User: The target is an iron-binding zinc finger CDGSH type domain-containing protein from unclassified Methanomicrobiales.

Target sequence: MKIKSLPNGPNMLETEESLTLKTDAGEKPLKTPCYLCRCGHSKTKPLCDGSHLAAKFEAPAAEIVGGKKT

Starting nanobody, numbered sequentially: QVQLQESGGGLVQPGGSLRLSCAASGSTSGIYLYGWYRQAPGKQRELVAAIFSNGSTYYADSVKGRFTISRDNAKNTVYLQMNSLKPEDTAVYYCTAHSINREGDYWGQGTQVTVSS

Structure prediction before any mutation:
Amino acid sequence: MKIKSLPNGPNMLETEESLTLKTDAGEKPLKTPCYLCRCGHSKTKPLCDGSHLAAKFEAPAAEIVGGKKT
Amino acid sequence: QVQLQESGGGLVQPGGSLRLSCAASGSTSGIYLYGWYRQAPGKQRELVAAIFSNGSTYYADSVKGRFTISRDNAKNTVYLQMNSLKPEDTAVYYCTAHSINREGDYWGQGTQVTVSS
């Protein structure tokens, strides 16, 4: 599993596993990669809707990579 | 670098339809998100629709059911089909692109859409 924080944008979740979004409203499958809100302005949280552009959101790129503990 | 060129704007009567096009050129392989924004004079720009590289789409509530965003990957072109147009849809429409790289966001020059009887 890998999370790429895109420059000035959302967190991109990459995985070979299937993903399910579970909320109080129910469950739905997510396509991969999926894009998670980082800017706090999305109208479809936790999913990105592109509003980081209008919000002039700024944050650096980063990457989190999963691995086994040794 | 990415260049975006909008086209398809114009004058239309209420209830009419227009199809906006956005042709992308340059280093487009890293783009994960295309969007359409609009800005009426004296108002803040607002997100209208977006399409992600995985095919997911989003629409503002004010246009849901009337507007459809789509993409032709072979032509590097994004479309906004606007149906049942209303006077409140009058604005300059901007195509946007966002890259997975550290490069900045890209904006077109805008195309005017006017809905008037």

Advisor: All structures and binding changes here come from computational prediction, with nothing measured in the lab.

User: The first step makes F52→R, G55→K, S56→R and Y58→E in the binder's CDR2. F52 rests against target Y35 and C48, Y58 against target D49, and the other two have no steady contact. What happens?

Advisor: The variant badly underperforms the starting design in silico and cannot be placed reliably. Replacing aromatic packing with a cluster of charges may be responsible. The start remains the reference, the best design so far.

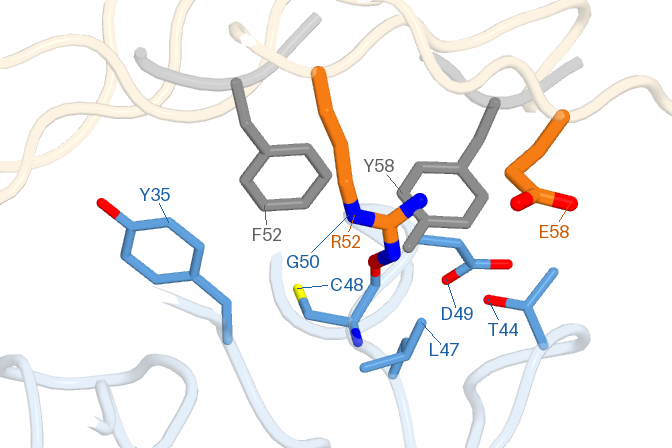
F52→R and Y58→E near target Y35, C48 and D49, with old side chains gray, new ones orange and target residues blue. Dashes in these pictures mark polar contacts in a single prediction; a bond that most other predictions lack is treated as absent in the text.

User: What about Y32→F in CDR1 with S99→R in CDR3? Y32 lies against target L6, P10 and Y35 and hydrogen-bonds to H52, while S99 grazes target P7.

Advisor: Predicted binding is essentially unchanged, so the reference stays. F32 keeps the packing but loses the hydrogen bond, and R99 finds no steady partner. New contacts elsewhere, including a hydrogen bond from binder H98 to target H52, may compensate.

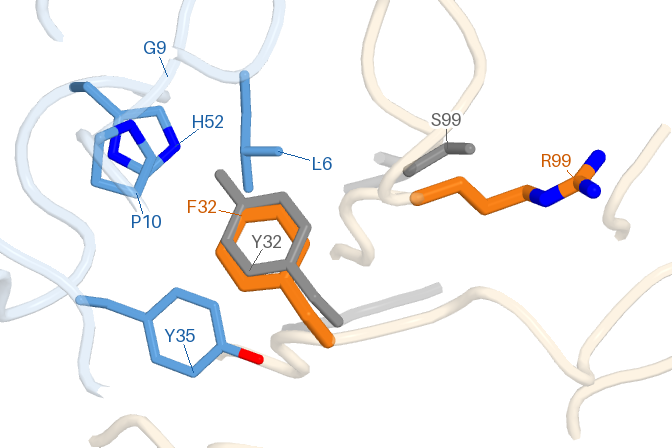
Y32→F and S99→R, with target L6, P10, Y35 and H52.

User: And F52→L alone, replacing the ring that meets target Y35 and C48?

Advisor: The modelled interface improves, making this the reference. L52 keeps those partners and adds target D49, while binder Y32 and Y58 gain packing on target H52 and A54, respectively. A smaller hydrophobic side chain may let the surfaces settle closer.

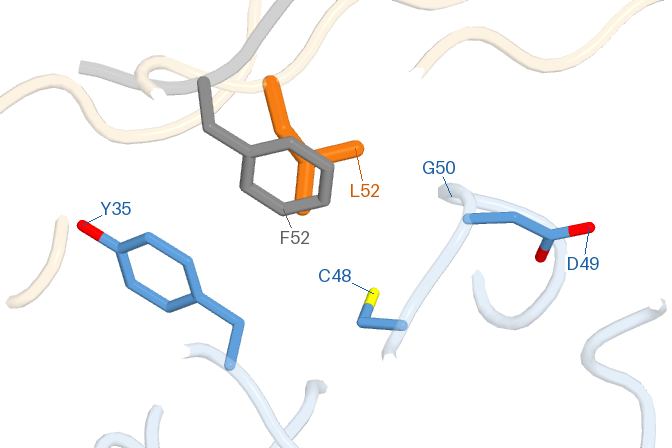
F52→L beside target Y35, C48 and D49.

User: Suppose Y32→F comes by itself. The tyrosine now both packs against and hydrogen-bonds to target H52, besides touching L6, P10 and Y35.

Advisor: Predicted binding is weaker, and the mutation is dropped. F32 loses both interactions with target H52, and binder S53 loses its hydrogen bond to target Y35. The hydroxyl seems to help position the loop.

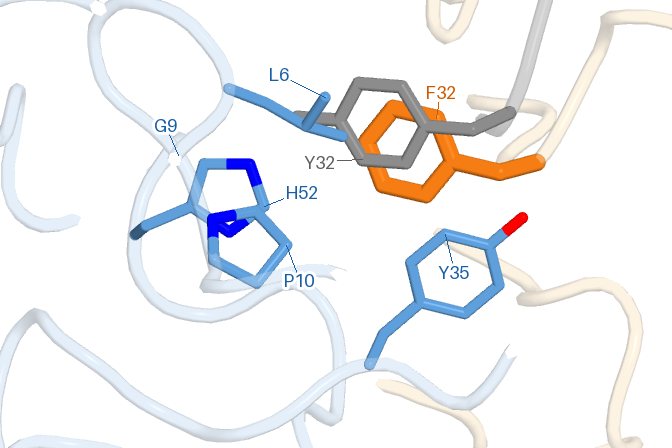
Y32→F among target L6, P10, Y35 and H52.

User: Next come S53→E and E103→Y. S53 hydrogen-bonds to target Y35, and E103, in CDR3, has no lasting contact.

Advisor: This pair outperforms the reference in silico and replaces it. E53 keeps the hydrogen bond and adds packing on target Y35. Y103 lies against target P7, N8 and P60 and hydrogen-bonds to the backbone of A61, while binder N101 now bonds to target K4. Aromatic rings pack well on prolines, though this step cannot divide the credit.

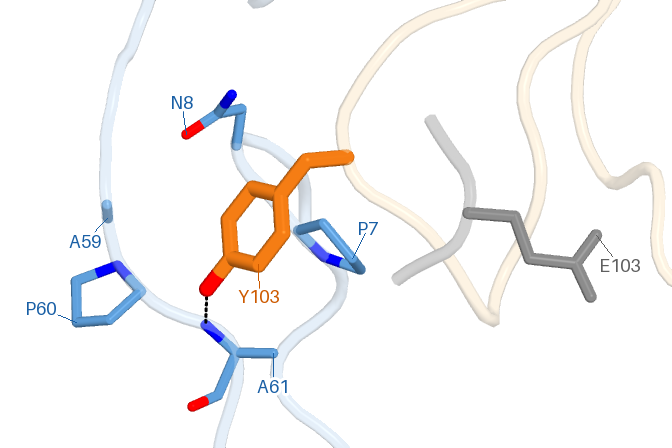
E103→Y near target P7, N8, P60 and A61, with the old binder laid onto the new pose.

User: How do A50→G, S56→L, N101→E and Y103→G fare? A50 brushes target L53, and S56 target C48 and D49. N101 bonds to target K4, and Y103 covers the proline patch.

Advisor: The modelled interface deteriorates, so none is kept. E101 forms a salt bridge with target K4 and L56 meets target L47, but neither glycine holds a contact. Losing the tyrosine plausibly outweighs the gains.

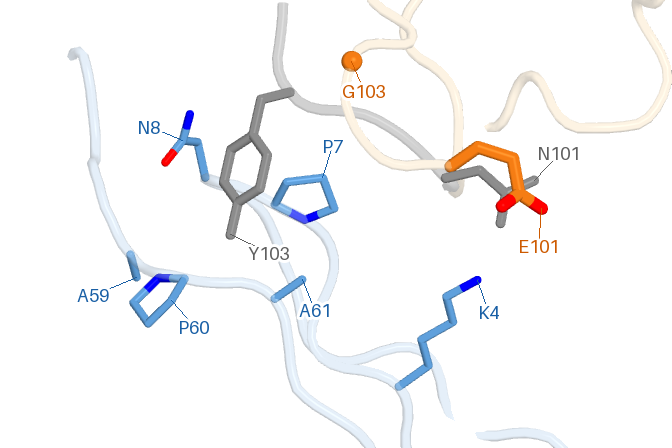
Y103→G and N101→E, with target K4, P7, N8 and P60.

User: What does N54→W do? This CDR2 asparagine currently has no steady partner.

Advisor: It underperforms in silico and is set aside. W54 packs against target Y35, but binder L52 loses that same contact, suggesting that the two compete for space.

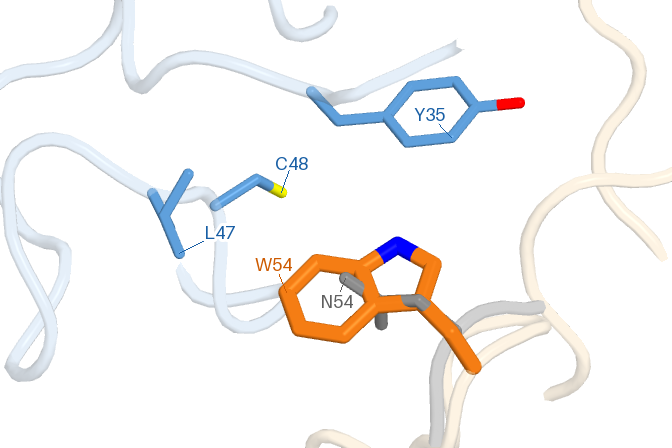
N54→W near target Y35, L47 and C48.

User: Consider Y32→H with I100→F. Y32 occupies its site by target H52, and I100 touches target L6 and M12.

Advisor: Predicted binding is much weaker, with no dependable pose, and the reference stands. Histidine may be too short and polar for the site, or phenylalanine too bulky for its own.

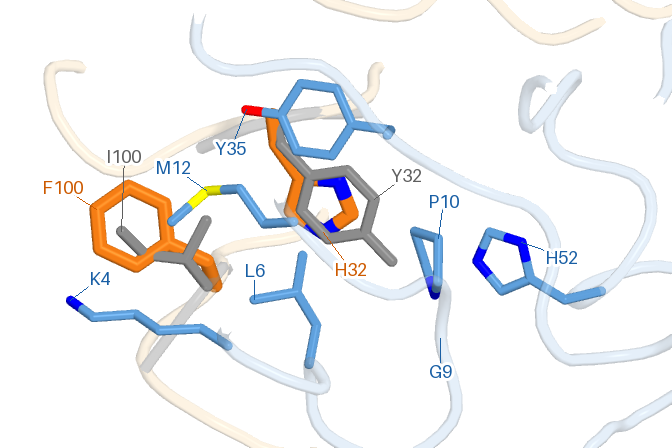
Y32→H and I100→F, with target L6, P10, M12, Y35 and H52.

User: And Y32→R with Y103→V, replacing the tyrosines that sit on target P10 and P60, respectively?

Advisor: The modelled interface deteriorates sharply, leaving the binding position uncertain, so both are discarded. Neither replacement offers an aromatic face, and arginine brings charge to a largely nonpolar patch, which could explain it.

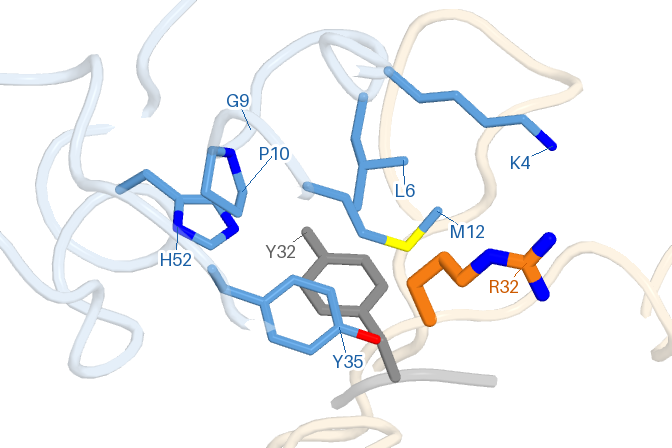
Y32→R near target L6, P10, Y35 and H52.

User: The next step combines L52→V, N54→W, S56→N and H98→N. L52 contacts target Y35, C48 and D49, N54 has no steady partner, S56 skims target C48 and D49, and H98 packs on target L53.

Advisor: Predicted binding is stronger, and this becomes the reference. V52 keeps the leucine's partners, while W54 now lies against target K31 and hydrogen-bonds to the backbone of P33. N56 bonds to target T44 and the backbone of C48, and packs on D49. Binder Y58 gains a backbone-to-backbone hydrogen bond with target D49, while N98 only grazes target L53. Since tryptophan alone was unfavorable, its effect appears to depend on its neighbors, perhaps on room left by valine.

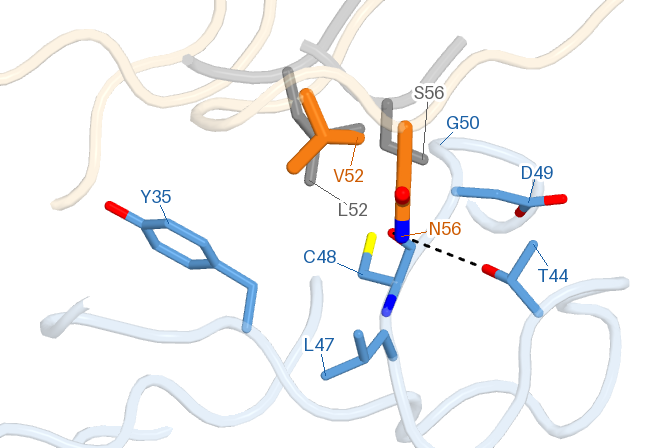
L52→V and S56→N beside target Y35, T44, C48 and D49.

User: What about Y32→D and Y103→H? The old tyrosines hydrogen-bond to target H52 and the backbone of A61, respectively.

Advisor: The pair falls far short of the reference in silico and yields no trustworthy pose. Aspartate beside target L6 and P10 is probably costly, and histidine may lack the tyrosine's reach.

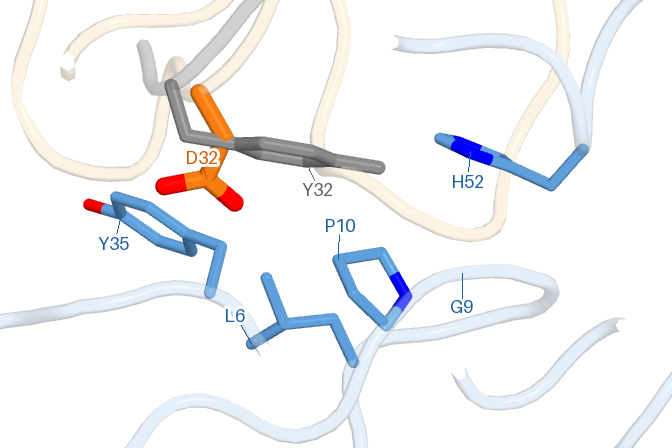
Y32→D near target L6, P10, Y35 and H52, with the variant laid onto the earlier design's pose.

User: Suppose those same tyrosines, with the same contacts, get hydrophobic replacements, Y32→V and Y103→F.

Advisor: Predicted binding is far weaker, with no reliable placement, so the reference holds. Both hydroxyls disappear and valine is much smaller than tyrosine, so F103 cannot be judged separately.

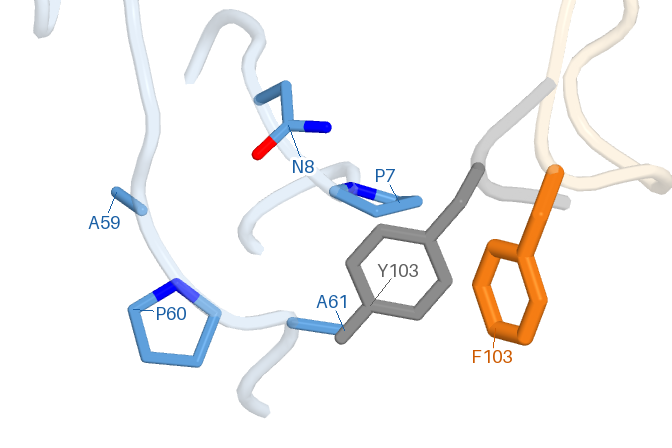
Y103→F by target P7, N8, P60 and A61.

User: And Y32→L alone, in the site formed by target L6, P10, Y35 and H52?

Advisor: The modelled interface deteriorates severely, no convincing pose emerges, and Y32 stays. This isolates the position: hydrophobicity is apparently insufficient without the ring and its hydroxyl.

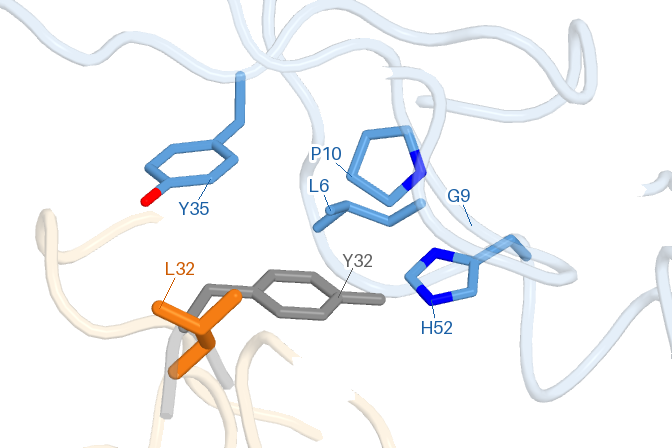
Y32→L among target L6, P10, Y35 and H52.

User: Now N56→S with Y103→E. N56 bonds to target T44 and C48, and Y103 spans target P7, N8, P60 and A61.

Advisor: This underperforms by a wide margin in silico and is not kept. S56 retains only target D49, and E103 only target P7. Binder Y32 also loses target H52, so weakening these outer contacts may unsettle the center.

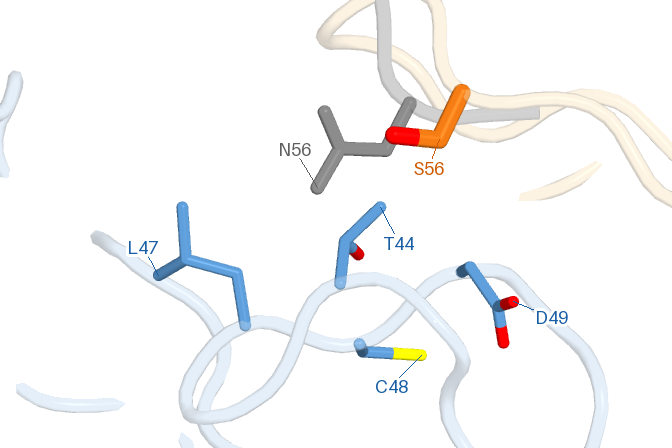
N56→S near target T44, C48 and D49.

User: What follows from L33→H, T57→V, Y58→K and N101→K? L33 rests on target L53, and T57 brushes target D49. Y58 has its backbone bond and packs on target S51 and A54, while N101 bonds to target K4.

Advisor: Predicted binding is much weaker and the pose is unresolved, so all are dropped. Lost packing at binder positions 33 and 58 could contribute, as could repulsion between K101 and target K4.

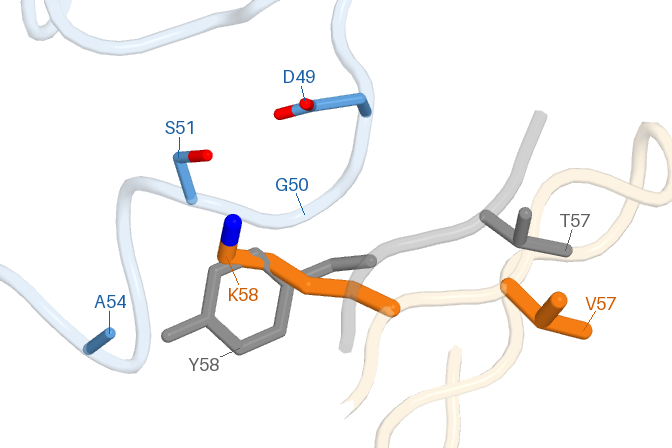
Y58→K and T57→V beside target D49, S51 and A54.

User: How about A50→D and T57→A? Both old residues only skim target D49.

Advisor: The modelled interface deteriorates greatly, and the reference is unchanged. D50 presses against target G50 and L53, A57 still grazes target D49, and binder V52 loses its packing. A larger, negative side chain near target D49 may push CDR2 out of place.

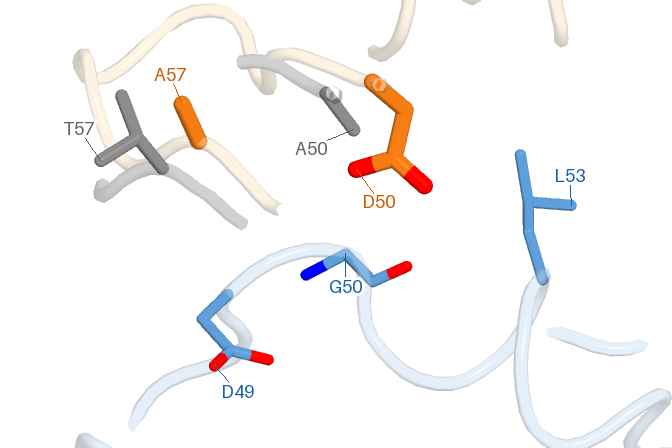
A50→D and T57→A, with target D49, G50 and L53.

User: And Y32→H with T57→N? Y32 holds target L6, P10, Y35 and H52, while T57 lightly touches target D49.

Advisor: In silico it underperforms heavily, without a credible pose, and neither is retained. T57→N is not tested alone, but the result fits the other losses on replacing Y32.

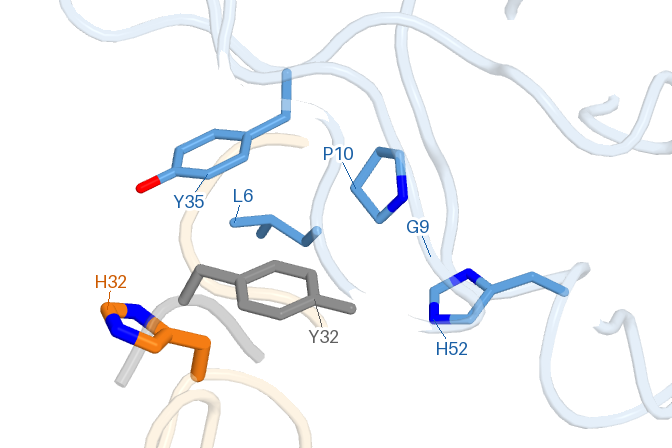
Y32→H near target L6, P10, Y35 and H52.

User: What about G30→N in CDR1 and G104→S in CDR3? Neither glycine has a steady target contact.

Advisor: Predicted binding is stronger, and both are carried forward. Neither new residue has a steady contact either, so contacts do not explain the gain. Replacing glycines might stiffen the loops.

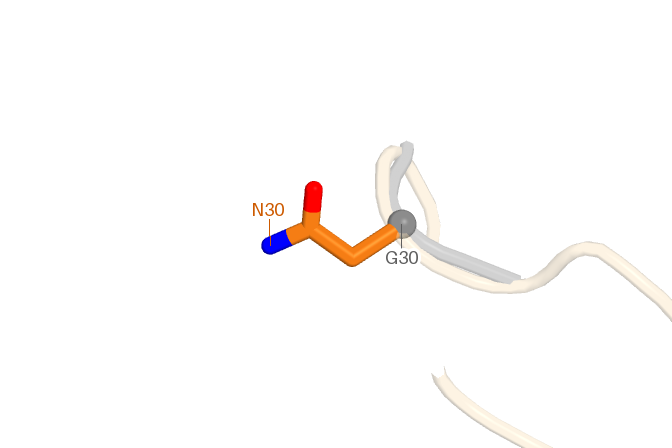
G30→N, with no target residue close enough to be drawn.

User: Which design is best overall?

Advisor: That last one, which far outperforms the start in silico and has a confidently modelled interface. It carries G30→N, F52→V, S53→E, N54→W, S56→N, H98→N, E103→Y and G104→S.

Final sequence: QVQLQESGGGLVQPGGSLRLSCAASGSTSNIYLYGWYRQAPGKQRELVAAIVEWGNTYYADSVKGRFTISRDNAKNTVYLQMNSLKPEDTAVYYCTANSINRYSDYWGQGTQVTVSS

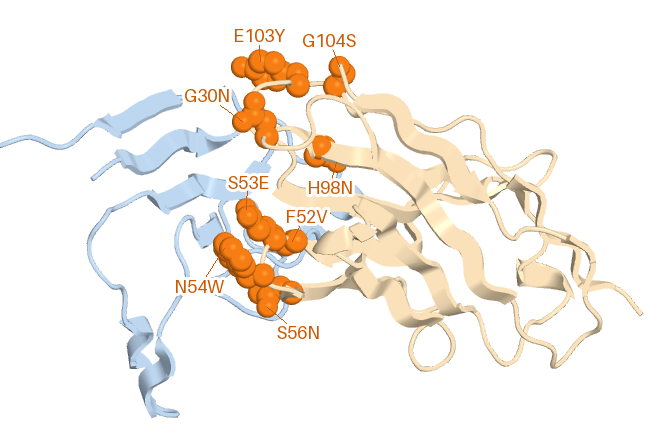
The final complex, with the target pale blue, the binder pale orange and side chains that differ from the start as orange spheres.

User: What does this target want from a binder?

Advisor: The predictions most clearly favor tyrosine at binder position 32, packing among target L6, P10 and Y35 and hydrogen-bonding to H52. They also favor tyrosine at 103 against target P7 and P60, though it is never changed alone.

In CDR2, the favored combination is a compact hydrophobic residue at 52, E53 bonding to target Y35, W54 by target K31 and P33, N56 bonding to target T44 and C48, and Y58 along target S51 and A54. Binder L33 and framework L47 cover target L53, I100 meets target L6 and M12, and N101 bonds to target K4.

The predictions argue against replacing either key tyrosine or adding W54 alone beside L52. Less certainly, since these come in groups, they disfavor aspartate at binder position 50 and charged side chains at 52 and 58.